Researcher: The binder covers a largely nonpolar surface of helices and strands, edged with charged side chains, on integration host factor subunit alpha.

The target sequence is MSDKTLTRMDLSEAVFREVGLSRNESAQLVESVLQHVSDALASGETVKISSFGTFTVRDKSARIGRNPKTGDEVPISPRRVLTFRPSHLMKERVAAGGKN

The starting three-helix minibinder is SAKARAIDLRRQLSEAEFEEEERRGGRSFFGELARRSSAAAGISPSELLRAFRVIFDRLEEAFVRLLAAQ

Predicted structure:
């Protein structure tokens, strides 16, 4: 097993070697893909990657909570929550120890 | 809702499917990515599709290792 973390540079190298784009083209494409996924999530869109999983963004609206010790009202600011749900296929691959 | 839309990133997308995604009205994930990538780097649709497969295959492999380590 490899201890190495997958990086943007690793992705760029893979594109360079396997597709034959220049190093600059490969780096730009990797950045563009990651940025586009990030932009979609930031806009609140769901991103589903077939056989991989689903990233879901939920907007939690502002509301009034209460301090249970004092009873005082406490404002709760709006926020955005990102979750990931692995696909069934990915779960099977994990259970098999990374084989097929 | 108008903000909740599924983006289905296929592992193997033909040039015809890619061109159809691009034509579907601009806001699709692949359509927007194709415009950005083609304009910026001059990459052919075929090269773009192969690059997508390489990128997501590597990401999938890394995620499988990460989840198996838990």
């Amino acid at each position: 097993m490899s201890d190495k973390t997958l990086t943007r540079m690793d992705l760029s190298e893979a594109v360079f070697r396997e597709v034959g784009l220049s190093r600059n083209e490969s780096a730009q494409l990797v950045e563009s893909v990651l940025q586009h996924v990030s932009d979609a999530l930031a806009s609140g869109e769901t991103v589903k990657i077939s056989s991989f999983g689903t990233f879901t963004v939920r907007d939690k609206s502002a509301r009034i909570g209460r301090n249970p010790k004092t009873g005082d009202e406490v404002p709760i600011s709006p926020r955005r929550v990102l979750t990931f749900r692995p696909s069934h296929l990915m779960k099977e691959r994990v259970a098999a120890g990374g084989k097929n | 809702s108008a903000k909740a839309r599924a983006i289905d990133l296929r592992r193997q997308l033909s040039e015809a499917e890619f061109e159809e995604e691009e034509r579907r009205g601009g806001r699709s994930f692949f359509g927007e990515l194709a415009r950005r990538s083609s304009a910026a780097a001059g990459i052919s649709p075929s090269e773009l599709l192969r690059a997508f497969r390489v990128i997501f295959d590597r990401l999938e492999e890394a995620f499988v290792r990460l989840l198996a380590a838990q």

Modeller: Its second helix lies against target Val33 and His36, while its third runs from target Val19 past Phe52 to Val94. All structures and binding changes here are computed, not measured.

Researcher: Take F29L with V54A. Binder Phe29 contacts target His36 and Val37; Val54 meets target Ala14, Val15 and Glu18. Is predicted binding stronger or weaker?

Modeller: Neither; about equal, so the starting design stays. The variant's placement is too uncertain to explain why two smaller side chains are tolerated.

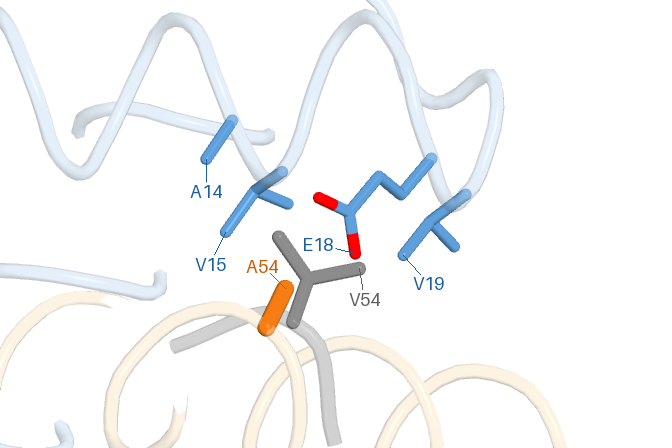
V54A near target Ala14, Val15, Glu18 and Val19, with the old side chain gray, the new orange and target residues blue. Dashes in these pictures mark polar contacts in a single prediction; the description keeps to bonds found in a majority of the models.

Researcher: Binder Ile7 makes a backbone hydrogen bond to target Lys48, Ser37 grazes target Leu29 and Ser32, and Ile43 contacts target Leu21 and Leu29. Is I7R, S37V and I43V worth synthesizing for tighter binding?

Modeller: Likely so; predicted binding improves, making this the current lead. Arg7 has no steady partner, and both valines keep their predecessors' contacts. The binder shifts, with Leu33 gaining a backbone hydrogen bond to target His36, so the benefit may lie in overall seating.

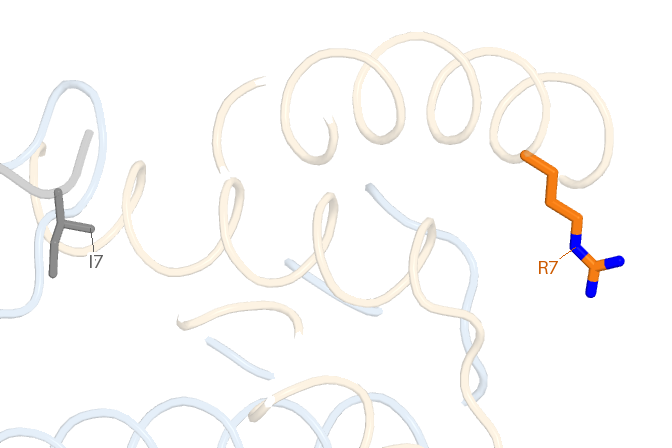
I7R, with the old binder laid onto the new pose and no target residue close enough to draw.

Researcher: Suppose A6Q, E60D and L67I are introduced. Binder Ala6 has no steady contact, Glu60 touches target Phe52 and Met90 and pairs with Arg93, and Leu67 meets target Val94. What happens?

Modeller: Predicted binding weakens greatly, with no reliable pose. The shorter aspartate may fall short of target Arg93, and branched isoleucine may fit the helix less well.

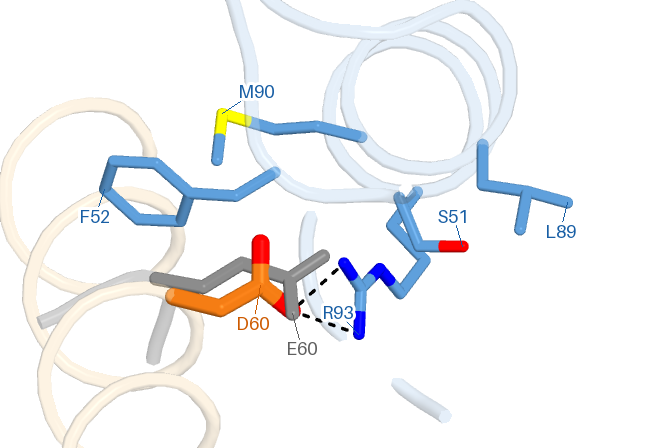
E60D near target Phe52, Met90 and Arg93.

Researcher: Binder Leu33 contacts target Val33 and His36, Leu59 meets target Leu6 and Phe52, and Glu61 skims target Arg93. Stronger or weaker with L33I, L59I and E61K?

Modeller: Weaker, by prediction, and the placement is uncertain. Isoleucine branches nearer the backbone, perhaps spoiling the fit, while lysine could repel target Arg93.

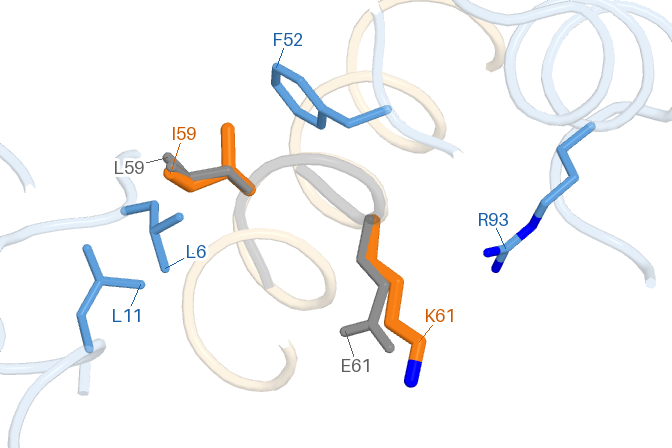
L59I and E61K near target Leu6, Leu11, Phe52 and Arg93.

Researcher: Is F29L with R58K worth making? In the current lead, Phe29 covers target His36, Val37, Ala40 and Val47; Arg58 touches target Ala14 and pairs with Glu18.

Modeller: No, it is predicted to bind worse. Leu29 loses target Ala40 and the backbone hydrogen bond to His36. Lys58 touches target Leu11 and Ala14 without a salt bridge, and binder Arg36 loses its pairing with target Asp39. The second helix may be loosening.

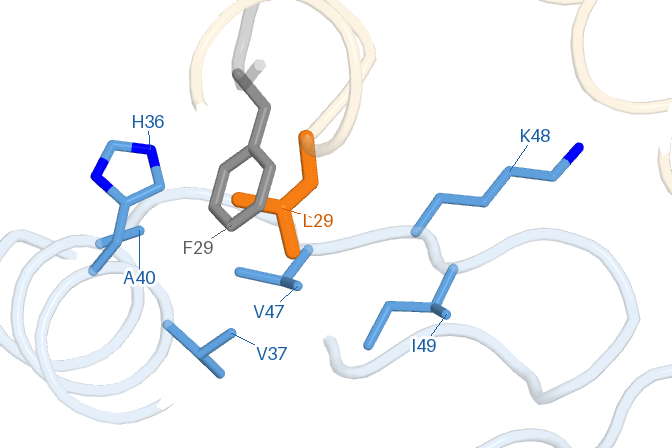
F29L near target His36, Val37, Ala40 and Val47.

Researcher: Suppose F29L, at that same patch, comes with R65M. Binder Arg65 only brushes target Ser2.

Modeller: Binding would likely weaken. Leu29 reaches target Ile49 but gives up the same contacts, and Met65 merely grazes target Gly98. The ring seems to suit this lead, although F29L with V54A was neutral in the starting design.

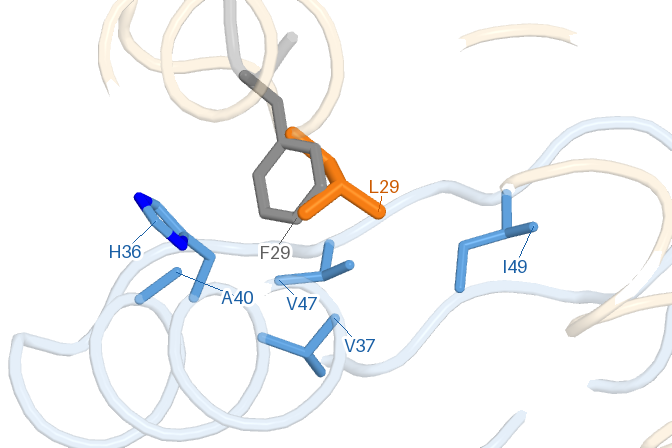
F29L near target His36, Val37, Val47 and Ile49.

Researcher: Stronger or weaker with R58E and F63L? Binder Arg58 has that salt bridge to target Glu18, and Phe63 rests against target Phe52 and Met90.

Modeller: Stronger in the prediction, and this becomes the current lead. Glu58 lies against target Leu11 and Ala14, Leu63 keeps Met90, and binder Glu61 gains a salt bridge to target Arg93. The third helix may settle better, though neither substitution is isolated.

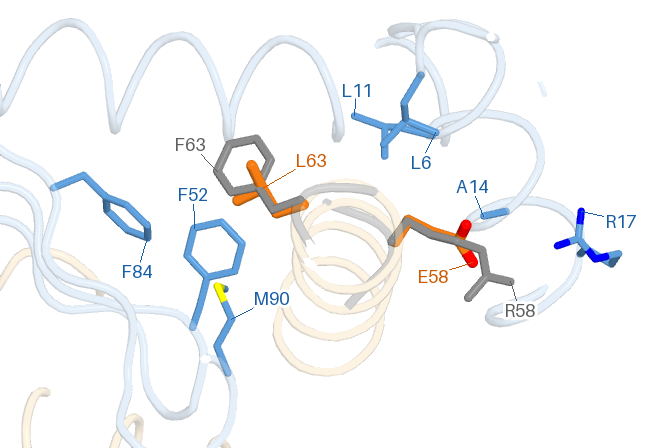
R58E and F63L near target Leu11, Ala14, Phe52 and Met90.

Researcher: Binder Glu32 grazes target His36, Arg36 touches it and pairs with target Asp39, and Phe56 contacts target Ile49 and Phe52. Is E32Q, R36N and F56E worth synthesizing?

Modeller: No, predicted binding is far worse, without a dependable pose. Burying glutamate against a nonpolar patch is probably costly, and asparagine cannot keep the salt bridge.

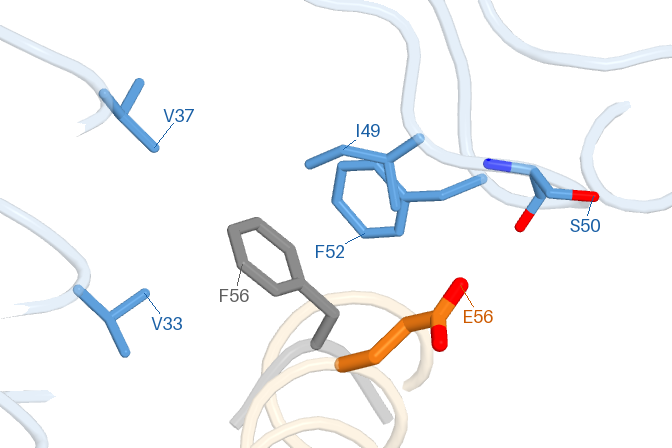
F56E near target Val33, Val37, Ile49 and Phe52.

Researcher: Suppose we introduce L9R and A41V. Binder Leu9 now has no steady partner, and Ala41 lightly touches target Glu25 and Gln28.

Modeller: Binding would likely improve, so both enter the current lead. Arg9 also lacks a steady partner, but Val41 sits more fully against those two target residues, plausibly filling space that alanine leaves open.

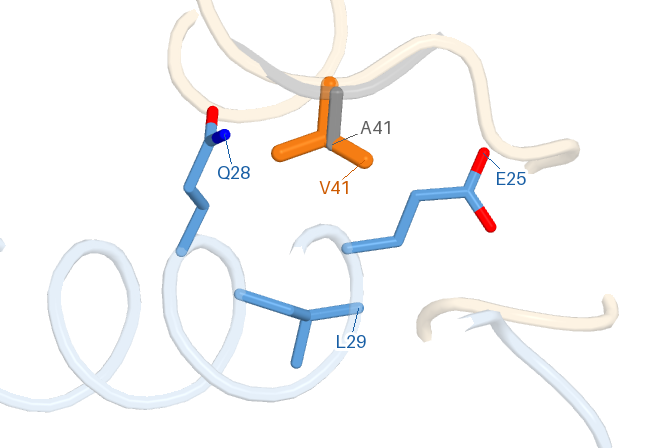
A41V near target Glu25, Gln28 and Leu29.

Researcher: Stronger or weaker with S14F and A40E? Binder Ser14 has no steady contact, and Ala40 skims target Gln28 and Ser32.

Modeller: The prediction is weaker. Phe14 meets target Ser50 and Glu40 hydrogen-bonds to target Ser32. However, binder Phe29 and Leu33 lose backbone hydrogen bonds to target His36, and binder Arg36 loses its salt bridge, which may outweigh the gains.

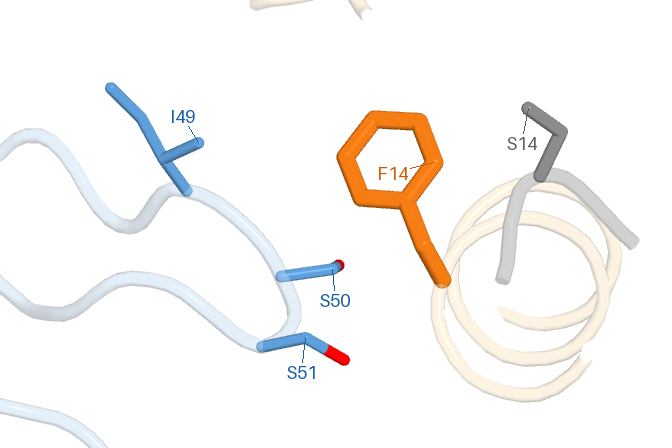
S14F near target Ile49, Ser50 and Ser51, with the old binder laid onto the new pose.

Researcher: Is A51Y with F56M worth making? Binder Ala51 nestles against target Val15 and Leu29, and Phe56 against target Ile49 and Phe52.

Modeller: No, it is expected to bind far worse, and no pose is trustworthy. Tyrosine probably crowds alanine's small space, while methionine lacks the ring's broad face.

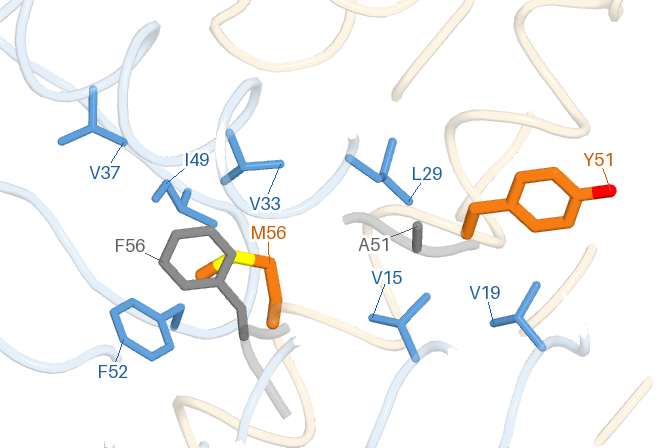
F56M and A51Y near target Val15, Leu29, Ile49 and Phe52.

Researcher: Suppose R7K and A62L go in. Binder Arg7 has no steady partner, and Ala62 touches target Leu6.

Modeller: Predicted binding drops sharply. Lys7 stays unengaged, Leu62 still meets target Leu6, and binder Leu63 even gains target Phe52. These contacts don't explain the drop, though crowding by Leu62 is possible.

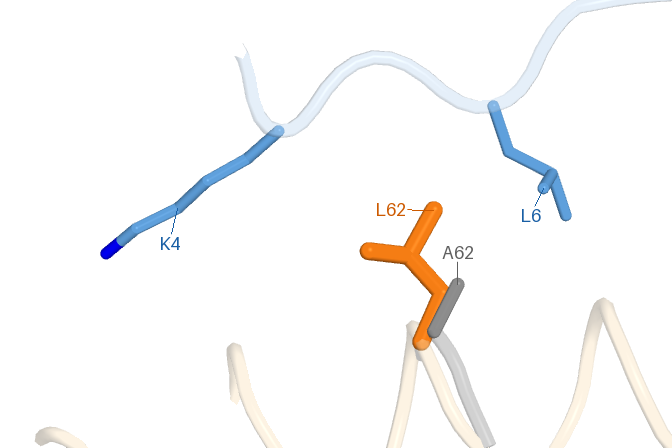
A62L near target Lys4 and Leu6.

Researcher: Binder Glu32 only brushes target His36, and binder Phe52 contacts target Val33 and Ile49. Stronger or weaker with E32R and F52L?

Modeller: Stronger, as modelled, giving a new current lead. Arg32 forms a salt bridge with target Glu45, and Leu52 keeps target Val33. Matching that acidic edge may help, though the smaller leucine could contribute too.

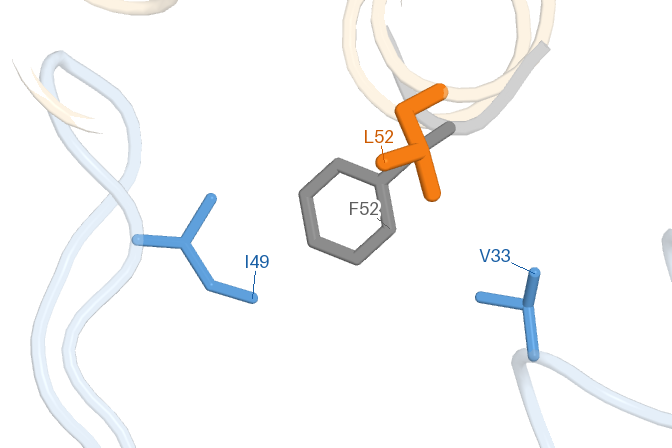
F52L near target Val33 and Ile49.

Researcher: Is E21D with A40E worth synthesizing? Binder Glu21 has no steady contact, and Ala40 still skims target Gln28 and Ser32.

Modeller: No, predicted binding is worse. Asp21 grazes target Ser50, and Glu40 hydrogen-bonds to target Ser32 and His36. Binder Phe29 and Leu33 again lose their backbone bonds to His36, so glutamate may be trading one set of bonds for another.

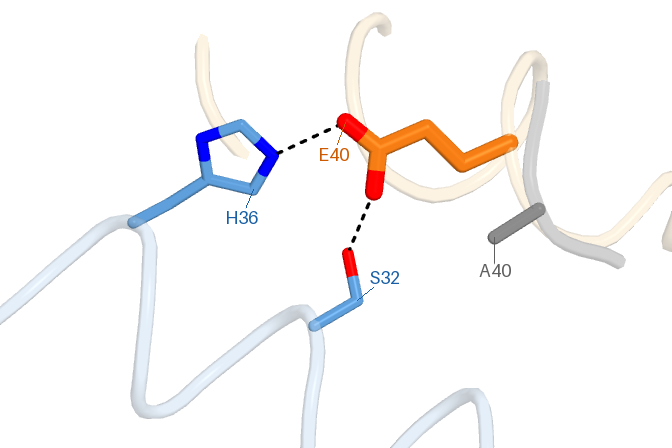
A40E near target Ser32 and His36.

Researcher: Suppose we introduce E58M and V64D. Binder Glu58 contacts target Leu11 and Ala14, and Val64 contacts target Arg93 and Val94.

Modeller: Binding is predicted to weaken greatly. Met58 adds target Leu6 and Asp10. Asp64 meets target Met90 and pairs with Arg93, but leaves Val94, while binder Glu61 loses its own salt bridge. A charge probably suits this nonpolar spot poorly.

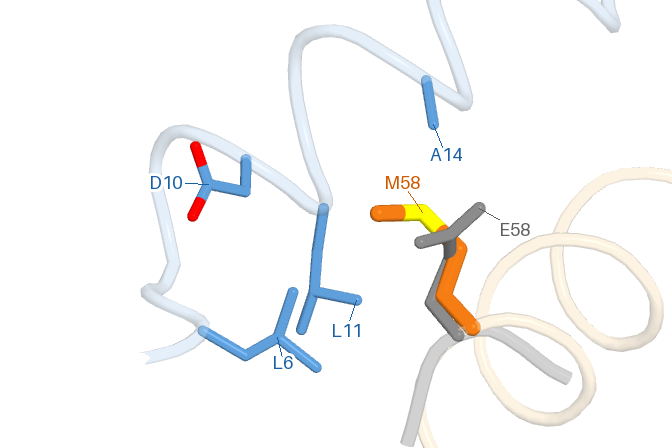
E58M near target Leu6, Asp10, Leu11 and Ala14.

Researcher: Stronger or weaker with V54T and E61V? Binder Val54 lies against target Ala14, Val15 and Glu18, and Glu61 pairs with target Arg93.

Modeller: Much weaker, by prediction. Thr54 keeps the same neighbours, while Val61 has no steady contact. The lost salt bridge and a partly buried hydroxyl could both cost binding.

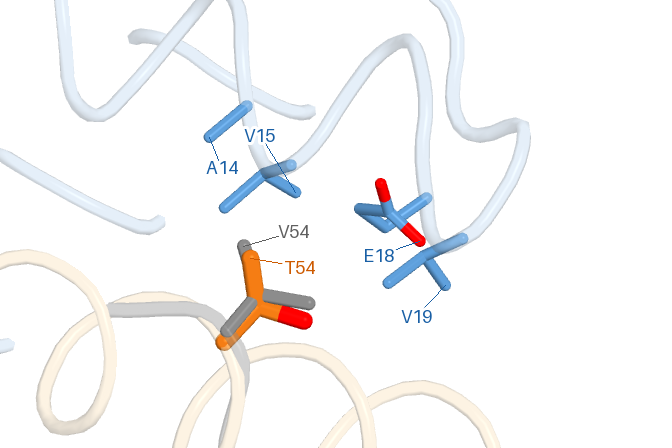
V54T near target Ala14, Val15, Glu18 and Val19.

Researcher: Is S14F, A40E and R53A worth making? Binder Ser14 now grazes target Ser50 and Ser51, Ala40 skims target Gln28 and Ser32, and Arg53 has no steady partner.

Modeller: Yes, predicted binding improves, and it becomes the current lead. Phe14 meets target Ile49, Glu40 hydrogen-bonds to target Ser32 and His36, and Ala53 has no steady contact. Binder Arg10 leaves the like-charged target Arg93 and bonds to the backbone of target Ser50 and Ser51, which may help. S14F with A40E fared worse earlier, but that lead lacked E32R and F52L, so R53A cannot take sole credit.

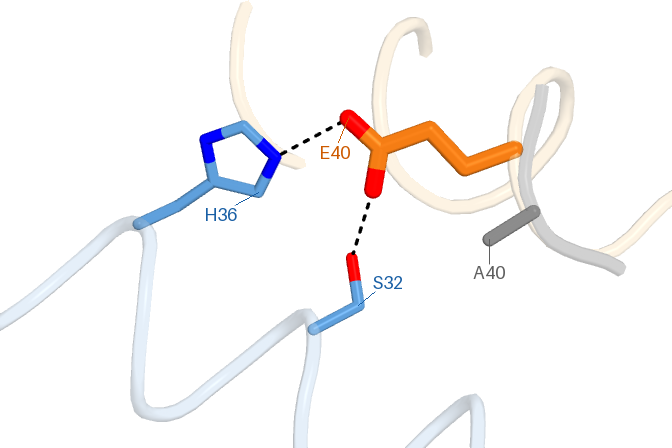
A40E beside target Ser32 and His36.

Researcher: Which design is best overall?

Modeller: That one, with a confidently modelled interface and predicted binding far better than the start.

Its sequence is SAKARARDRRRQLFEAEFEEEERRGGRSFFGRLARRVSAEVGVSPSELLRALAVIFDELEEALVRLLAAQ

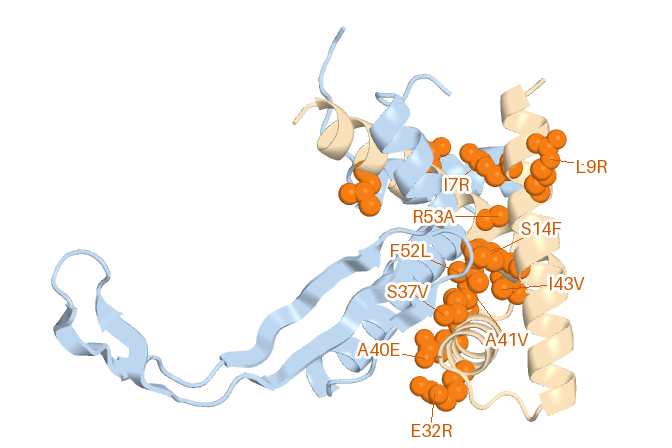
The final complex, with the target pale blue, the binder pale orange and side chains that differ from the start as orange spheres.

Researcher: What does this target want from a binder?

Modeller: The predictions favor a nonpolar core: binder Phe29 over target His36, Val37 and Val47, Phe56 against target Ile49 and Phe52, leucines at binder positions 33, 52, 59, 63 and 67, and valines at 41, 54 and 64. Small alanines appear to suit binder positions 51 and 62.

At the rim, they favor complementary charges, with binder Arg32 facing target Glu45, and binder Glu60 and Glu61 facing target Arg93. Binder Phe14 and Glu40 appear useful only in the right context.

They disfavor charged or polar groups in the core, bulk at the alanine sites, and shortening or removing the glutamates beside target Arg93. Because the substitutions come in groups, each preference remains an inference.